# A minibinder for an MT-A70 family methyltransferase

The starting design is a 65-residue minibinder with three helices, modelled against an MT-A70 family methyltransferase from Actinomycetes. All structures and outcomes here are computed predictions, and experiments might show something different.

Target sequence: MREDKTTNETGVGAAGPHPPESKRYKTILADPPWDIQQQGGYGAGRHYPLMSIDEICSLRVDRLADDNAHLWLWTTNAALPAAQDVIQAWGFRYVNLVTWVKPRLGLGVYLRNASEQLLFAVRGRAPILYRSQPTWLFAPVQEHSHKPEEAYAVIERCSPAPRVELFARRTRPGYDVWGNQVSCDVAL

Starting design: SRLSPKEQERARQRAKGRPKLIAFIRKLLAQGMTREQVRIAVILMPSLYYFSDAQIAAIYDEVAQ

Predicted structure:
Amino acid sequence: MREDKTTNETGVGAAGPHPPESKRYKTILADPPWDIQQQGGYGAGRHYPLMSIDEICSLRVDRLADDNAHLWLWTTNAALPAAQDVIQAWGFRYVNLVTWVKPRLGLGVYLRNASEQLLFAVRGRAPILYRSQPTWLFAPVQEHSHKPEEAYAVIERCSPAPRVELFARRTRPGYDVWGNQVSCDVAL
Amino acid sequence: SRLSPKEQERARQRAKGRPKLIAFIRKLLAQGMTREQVRIAVILMPSLYYFSDAQIAAIYDEVAQ
Repeated sequence: MREDKTTNETGVGAAGPHPPESKRYKTILADPPWDIQQQGGYGAGRHYPLMSIDEICSLRVDRLADDNAHLWLWTTNAALPAAQDVIQAWGFRYVNLVTWVKPRLGLGVYLRNASEQLLFAVRGRAPILYRSQPTWLFAPVQEHSHKPEEAYAVIERCSPAPRVELFARRTRPGYDVWGNQVSCDVAL
Repeated sequence: SRLSPKEQERARQRAKGRPKLIAFIRKLLAQGMTREQVRIAVILMPSLYYFSDAQIAAIYDEVAQ
């Protein structure tokens, strides 16, 4: 007995379930707009709505992830402790990080920022594809706060397709994206 | 087996939320989003947790026909 195929794109409007729930991502990259300091400060978040830690945790990233998946999560140094809660809420376990060393001083009250952290976390049994990746990268600051190409190279070397980028500012070949096309109603 | 009280509450929430989900999908389609982009956007929303992936797909097909 032959069953079903993958021809659901042929415009058959019948009700029945679709395998869209079967598409899960083996690699998830996210750069949330952290709102760690809520004491009335207005930072770079004026260009993006900032999200509280609870709001970020509540996103259903676990429903996008394959049972065996990698998460790459950008965080600032200030948000680093809270980022662990996000990893756990999304159903991943923290493994390690890659430090982006920048050639310029940023802002800061006590210390001046010259690095950002790209956290690596795993769900299920998801081996890394390249086992010699060091835990730092050096790259210049990019225009429009884009992350450096070197970071994408790390992710793509280490982690398999299919890939999704959350809070994306631009499209990239090989990634589905969320954030650069999403309605302003995302502030749930 | 019968629906648990939790499952009965989820069914009530789905009935109340269905018009909102339809409106959200229509808005995203009007913005030119593809099926997969709409799927990602809906799945991420915590306020829509009482819809399964299959129910989301069915409602999408209803709207996009």

The binder's second helix lies across the site, setting Ile40, Ile43 and Leu44 against a largely hydrophobic surface that includes target Leu59, Val61, Leu64 and Trp178. On one side, helix 1 and the following loop meet the target's C-terminal stretch. On the other, helix 3 approaches target Glu21, Arg24 and Arg63. Each round mutates the running best and is compared with it.

## The loop beside target Arg60 and Arg63

Problem 1. Binder Leu48, in the loop after helix 2, only grazes target Arg63. What does L48F do?

Solution. Predicted affinity increases, and L48F joins the running best. Phe48 makes the same glancing contact with Arg63, so the contacts at this stage do not explain the gain.

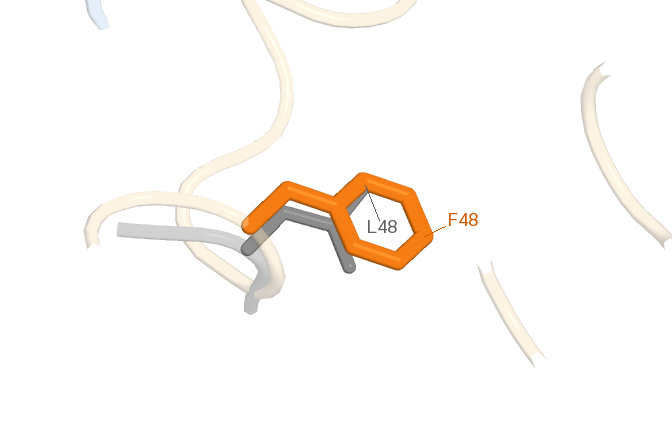
L48F, with the old side chain gray and the new one orange; target residues are blue in close-ups, though none is near enough to appear here. Throughout, dashed lines are the polar contacts of just the one model drawn; some don't hold up in repeat predictions, and the text doesn't count them.

Problem 2. This round combines Q31M and Y49E. Binder Gln31, in helix 1, brushes target Gln181, while the binder's loop residue Tyr49 lightly touches target Arg60 and Arg63. How does the pair fare?

Solution. The variant is predicted to bind far more tightly, and both mutations are kept. Met31 rests against Gln181, and Glu49 forms a salt bridge with Arg60. A carboxylate plausibly suits this arginine-rich patch, but the gain cannot be assigned to either mutation alone.

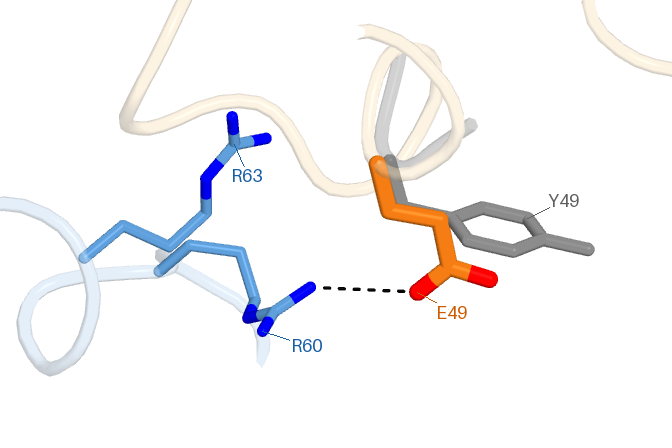
Y49E, shown with target Arg60 and Arg63.

## The central helix and its flanks

Problem 3. Binder Ala41, in helix 2, sits against target Val182. What follows from A41F?

Solution. The design ranks far worse, so Ala41 stays. No reliable binding pose emerges. A likely reason is that a phenyl ring cannot fit where a methyl group lay close to the target.

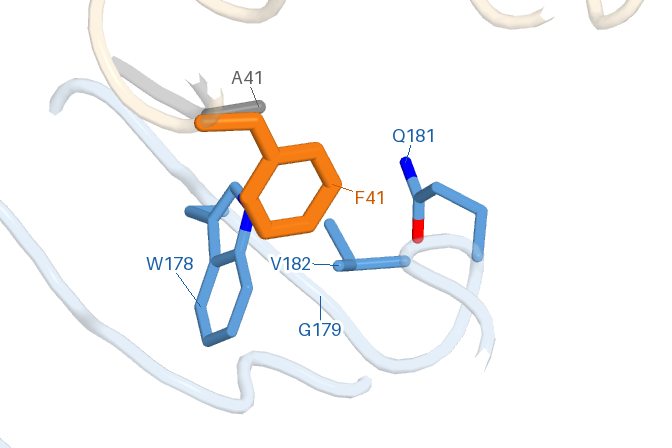
A41F laid onto the earlier design's pose, with target Trp178, Gly179, Gln181 and Val182.

Problem 4. Binder Asp53, in helix 3, lies against target Glu21 and Ser22 and forms salt bridges with target Arg24 and Arg63. How does D53I compare?

Solution. Predicted affinity decreases sharply, and the mutation is dropped. Ile53 still touches Glu21, but the salt bridges and the Ser22 contact are gone. Binder Met31 also parts from target Gln181, and binder Arg39 from Glu21. Hydrophobic bulk seems a poor substitute for a negative charge beside these arginines.

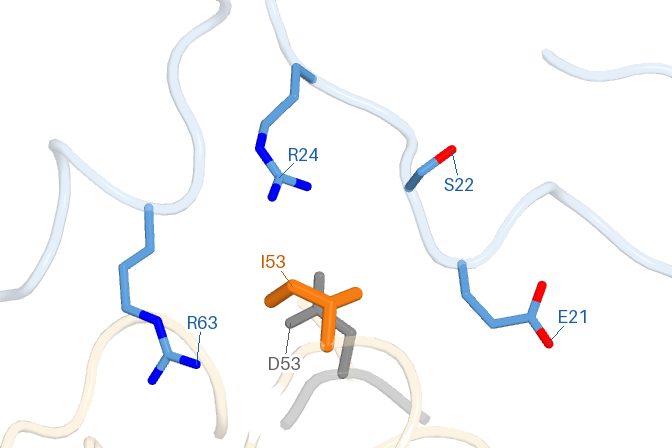
D53I, shown with target Glu21, Ser22, Arg24 and Arg63.

Problem 5. Binder Lys27, in helix 1, makes a salt bridge with target Asp185. What is the effect of K27E?

Solution. It is predicted to be severely damaging, and Lys27 is retained. The binder can no longer be placed with confidence. Losing the lysine probably removes a useful attraction to this part of the target, and glutamate may add repulsion from Asp185.

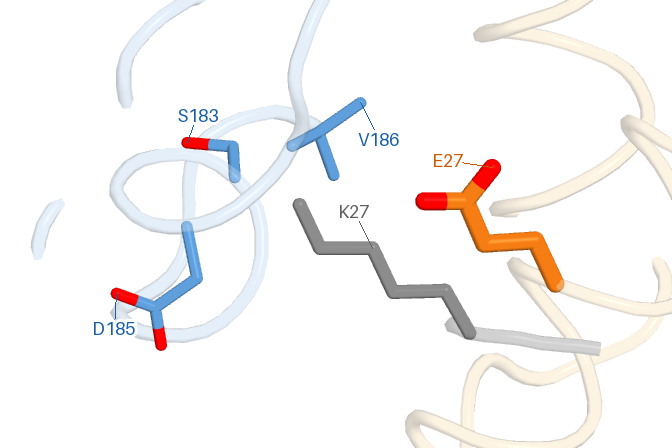
K27E, shown with target Ser183, Asp185 and Val186.

Problem 6. Binder Arg39 in helix 2 and Ala57 in helix 3 both touch target Glu21, and Arg39 also lies near the like charge of target Arg24. What happens with R39D and A57N together?

Solution. The pair is computed to be strongly unfavorable, and neither mutation is kept. The pose is too uncertain to assign contacts. Removing arginine from beside the acidic Glu21 may be costly, although this round cannot separate that from the change at position 57.

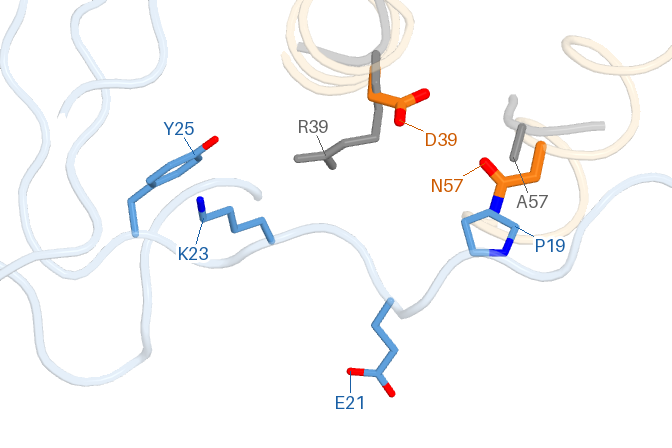
R39D and A57N, shown with target Pro19, Glu21, Lys23 and Tyr25.

Problem 7. Binder Phe51, in the loop before helix 3, hydrogen bonds through its backbone to target Arg63. Where does F51Y rank?

Solution. It is predicted to be tolerated, ranking about the same, and the running best keeps Phe51. Tyr51 preserves the hydrogen bond, presumably because an added ring hydroxyl leaves the backbone undisturbed. Binder Met31 loses its contact with target Gln181 at no evident net cost.

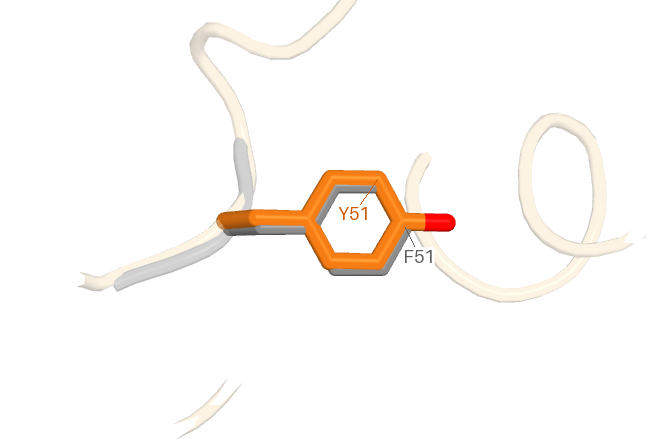
F51Y, with the old binder laid onto the new pose and no target residue near enough to draw.

Problem 8. This round pairs R39E with I56Q. Binder Arg39 rests on target Glu21 near target Arg24, and binder Ile56, in helix 3, just reaches target Arg63. What is the result?

Solution. The variant is predicted to bind far more weakly and is set aside. It has no dependable pose. Loss of the arginine beside Glu21 is again a candidate cause, but a polar residue at position 56 could also disturb local packing.

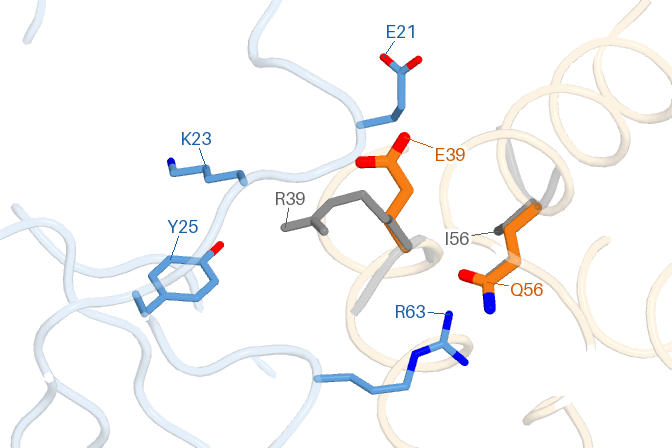
R39E and I56Q laid onto the earlier design's pose, with target Glu21, Lys23, Tyr25 and Arg63.

Problem 9. Binder Leu44, in helix 2, nestles among target Leu59, Val61, Leu64, Leu166 and Trp178, and its backbone hydrogen bonds to that of target Arg60. How does L44F fare?

Solution. It ranks far worse, and Leu44 remains. No convincing bound arrangement is found. Since both side chains are hydrophobic, shape is the likely issue: the pocket appears to accept a branched leucine but not a larger, rigid ring.

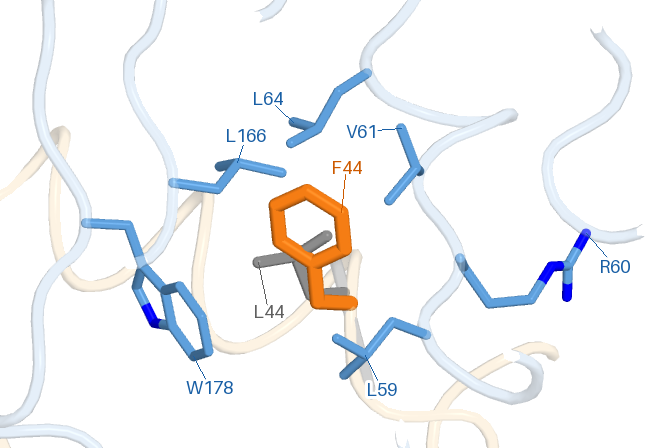
L44F laid onto the earlier design's pose, with target Leu59, Arg60, Val61, Leu64, Leu166 and Trp178.

Problem 10. Binder Arg39 still touches target Glu21, close to the positive charge of target Arg24. What does R39L do on its own?

Solution. Predicted affinity decreases steeply, so Arg39 stays. The pose is again unresolved. Leucine is uncharged, so repulsion from Glu21 cannot explain every loss involving this position. Arginine's reach and positive charge probably contribute something that outweighs its proximity to Arg24.

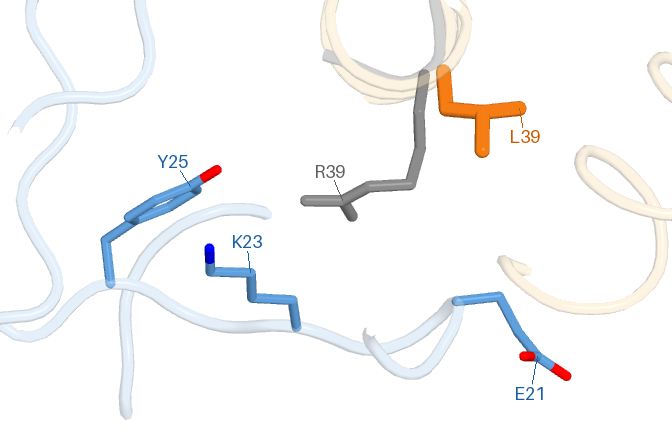
R39L laid onto the earlier design's pose, with target Glu21, Lys23 and Tyr25.

## The target's C-terminal stretch and the periphery

Problem 11. Binder Met33, in the loop after helix 1, leans on target Gln181 and Val182. What comes of M33K?

Solution. The mutation is predicted to be advantageous and is carried forward. Lys33 only skims target Asn180, Ser183 and Asp185, and binder Met31 no longer rests on Gln181. Attraction to Asp185 may help, but such light contacts do not fully explain the gain.

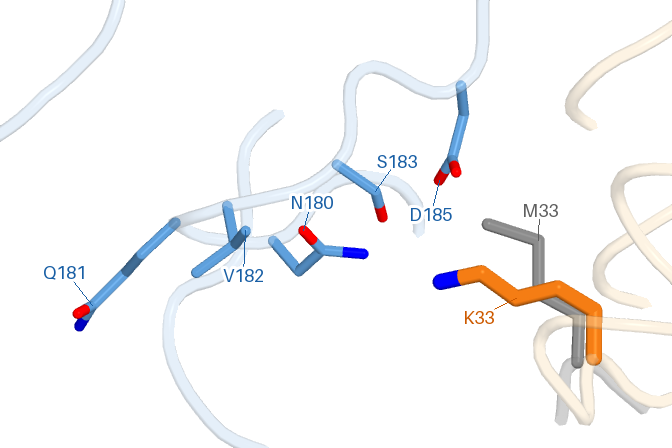
M33K, shown with target Asn180, Gln181, Val182, Ser183 and Asp185.

Problem 12. Binder Asp61, in helix 3, has no persistent contact with the target. How does D61E compare?

Solution. Predicted affinity is essentially unchanged, and Asp61 stays. Glu61 finds no lasting partner either. Keeping the same charge outside the interface probably alters little that the target senses.

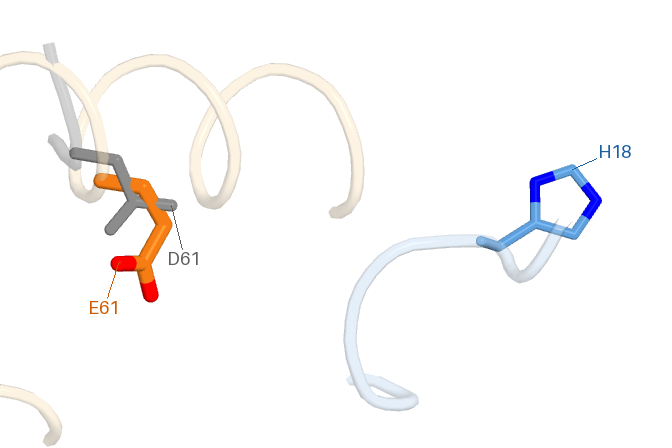
D61E, shown with target His18.

Problem 13. Binder Met45, just past helix 2, lies against target Val186. What is the effect of M45N?

Solution. The variant ranks about level with the running best and is not adopted. Asn45 hydrogen bonds to the backbone of target Ala187, which may offset the lost hydrophobic contact.

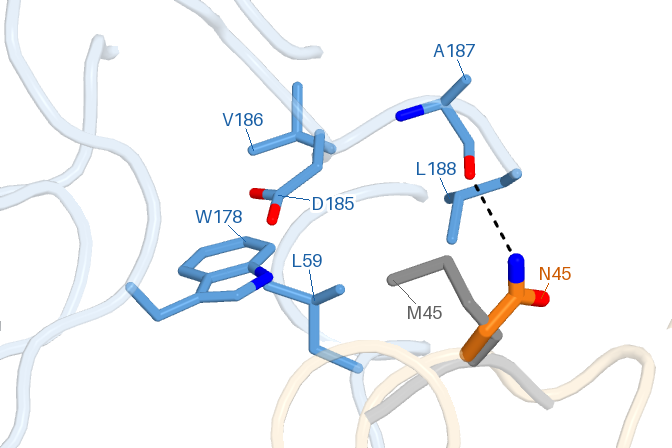
M45N, shown with target Leu59, Trp178, Asp185, Val186, Ala187 and Leu188.

Problem 14. In the running best, binder Lys27 now only brushes target Cys184 and Leu188. What does K27F do?

Solution. It is computed to be highly unfavorable, and Lys27 is kept. Phe27 makes no consistent target contact. The lysine's faint contacts hardly account for so large a loss, but together with K27E the result suggests that positive charge matters here even without a steady salt bridge.

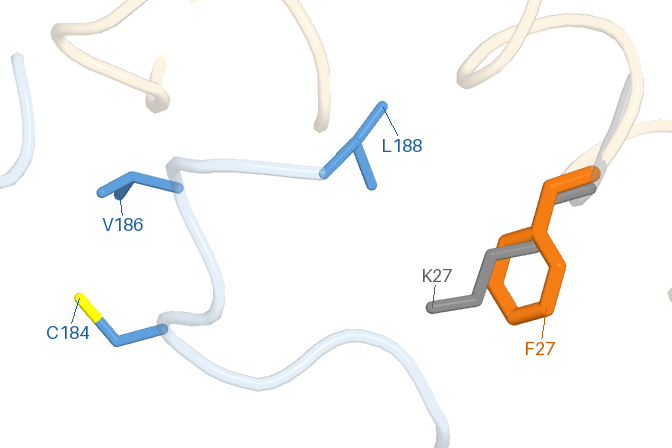
K27F, shown with target Cys184, Val186 and Leu188.

## Along helices 2 and 3

Problem 15. Binder Glu36 hydrogen bonds to target Tyr25 near the like charge of target Asp176. Binder Asp53 touches target Glu21 and Ser22 and forms a salt bridge with target Arg24. How do E36A and D53A fare together?

Solution. The design is predicted to bind much more weakly, and both mutations are discarded. Neither alanine holds a target contact, and the binder shifts. Its Arg39 leaves Glu21 and Arg24, and its Leu44 loses target Leu166. The lost polar contacts may have helped position the helices. A role for Asp53 agrees with D53I, while the share of Glu36 is unknown.

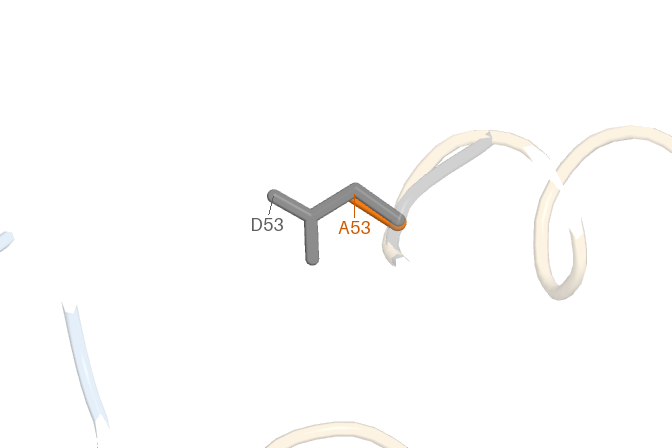
D53A, with the old binder laid onto the new pose and no target residue near enough to draw.

Problem 16. Binder Ile43 sits against target Arg63 and Leu64, whereas binder Ala54 has no regular target partner. What follows from I43E with A54R?

Solution. The pair ranks far worse, leaving the running best unchanged. No trustworthy pose results. Placing a carboxylate against Leu64 could carry a heavy desolvation cost, though A54R may also contribute.

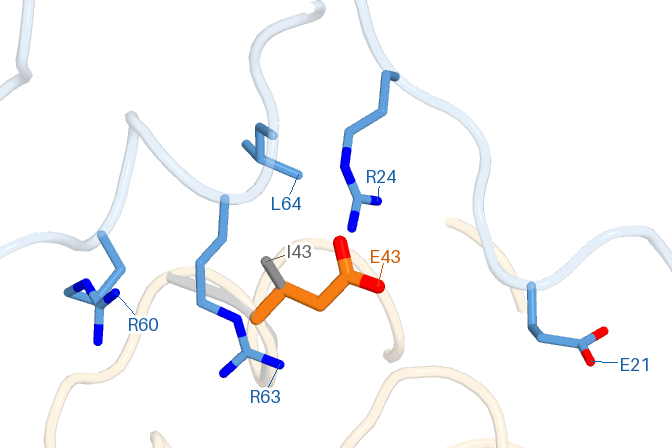
I43E laid onto the earlier design's pose, with target Glu21, Arg24, Arg60, Arg63 and Leu64.

## The whole interface

The overall best design carries Q31M, M33K, L48F and Y49E. It ranks far better than the start, and its interface is predicted with confidence.

Final design: SRLSPKEQERARQRAKGRPKLIAFIRKLLAMGKTREQVRIAVILMPSFEYFSDAQIAAIYDEVAQ

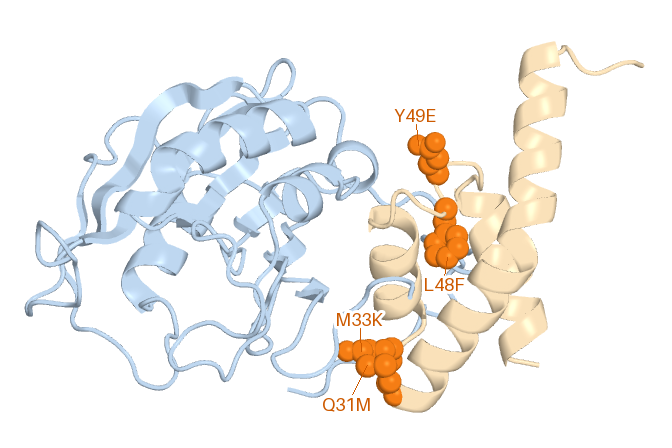
The final complex, with the target pale blue, the binder pale orange and the side chains that differ from the start as orange spheres.

The predictions favor a closely fitted aliphatic center on helix 2. Binder Ile40, Ile43 and Leu44 cover the surface around target Leu64 and Trp178, with leucine preferred over phenylalanine at position 44 and a small side chain favored at 41.

Around that center, they favor complementary charges: binder Asp53 by target Arg24, binder Arg39 by target Glu21, and lysines at binder positions 27 and 33 toward the C-terminal stretch. Binder Glu49 pairs with target Arg60 and binder Glu36 with target Tyr25, though neither position was changed alone. Phenylalanine is favored at binder position 48, where in the final model it touches target Ala187 and hydrogen bonds through its backbone to target Arg63. Binder positions 45, 51 and 61 tolerate the replacements tried.

The changes to avoid, by these predictions, are bulky rings at binder positions 41 and 44, removal or reversal of the charges at 27, 39 and 53, and, less certainly, a charged side chain at 43.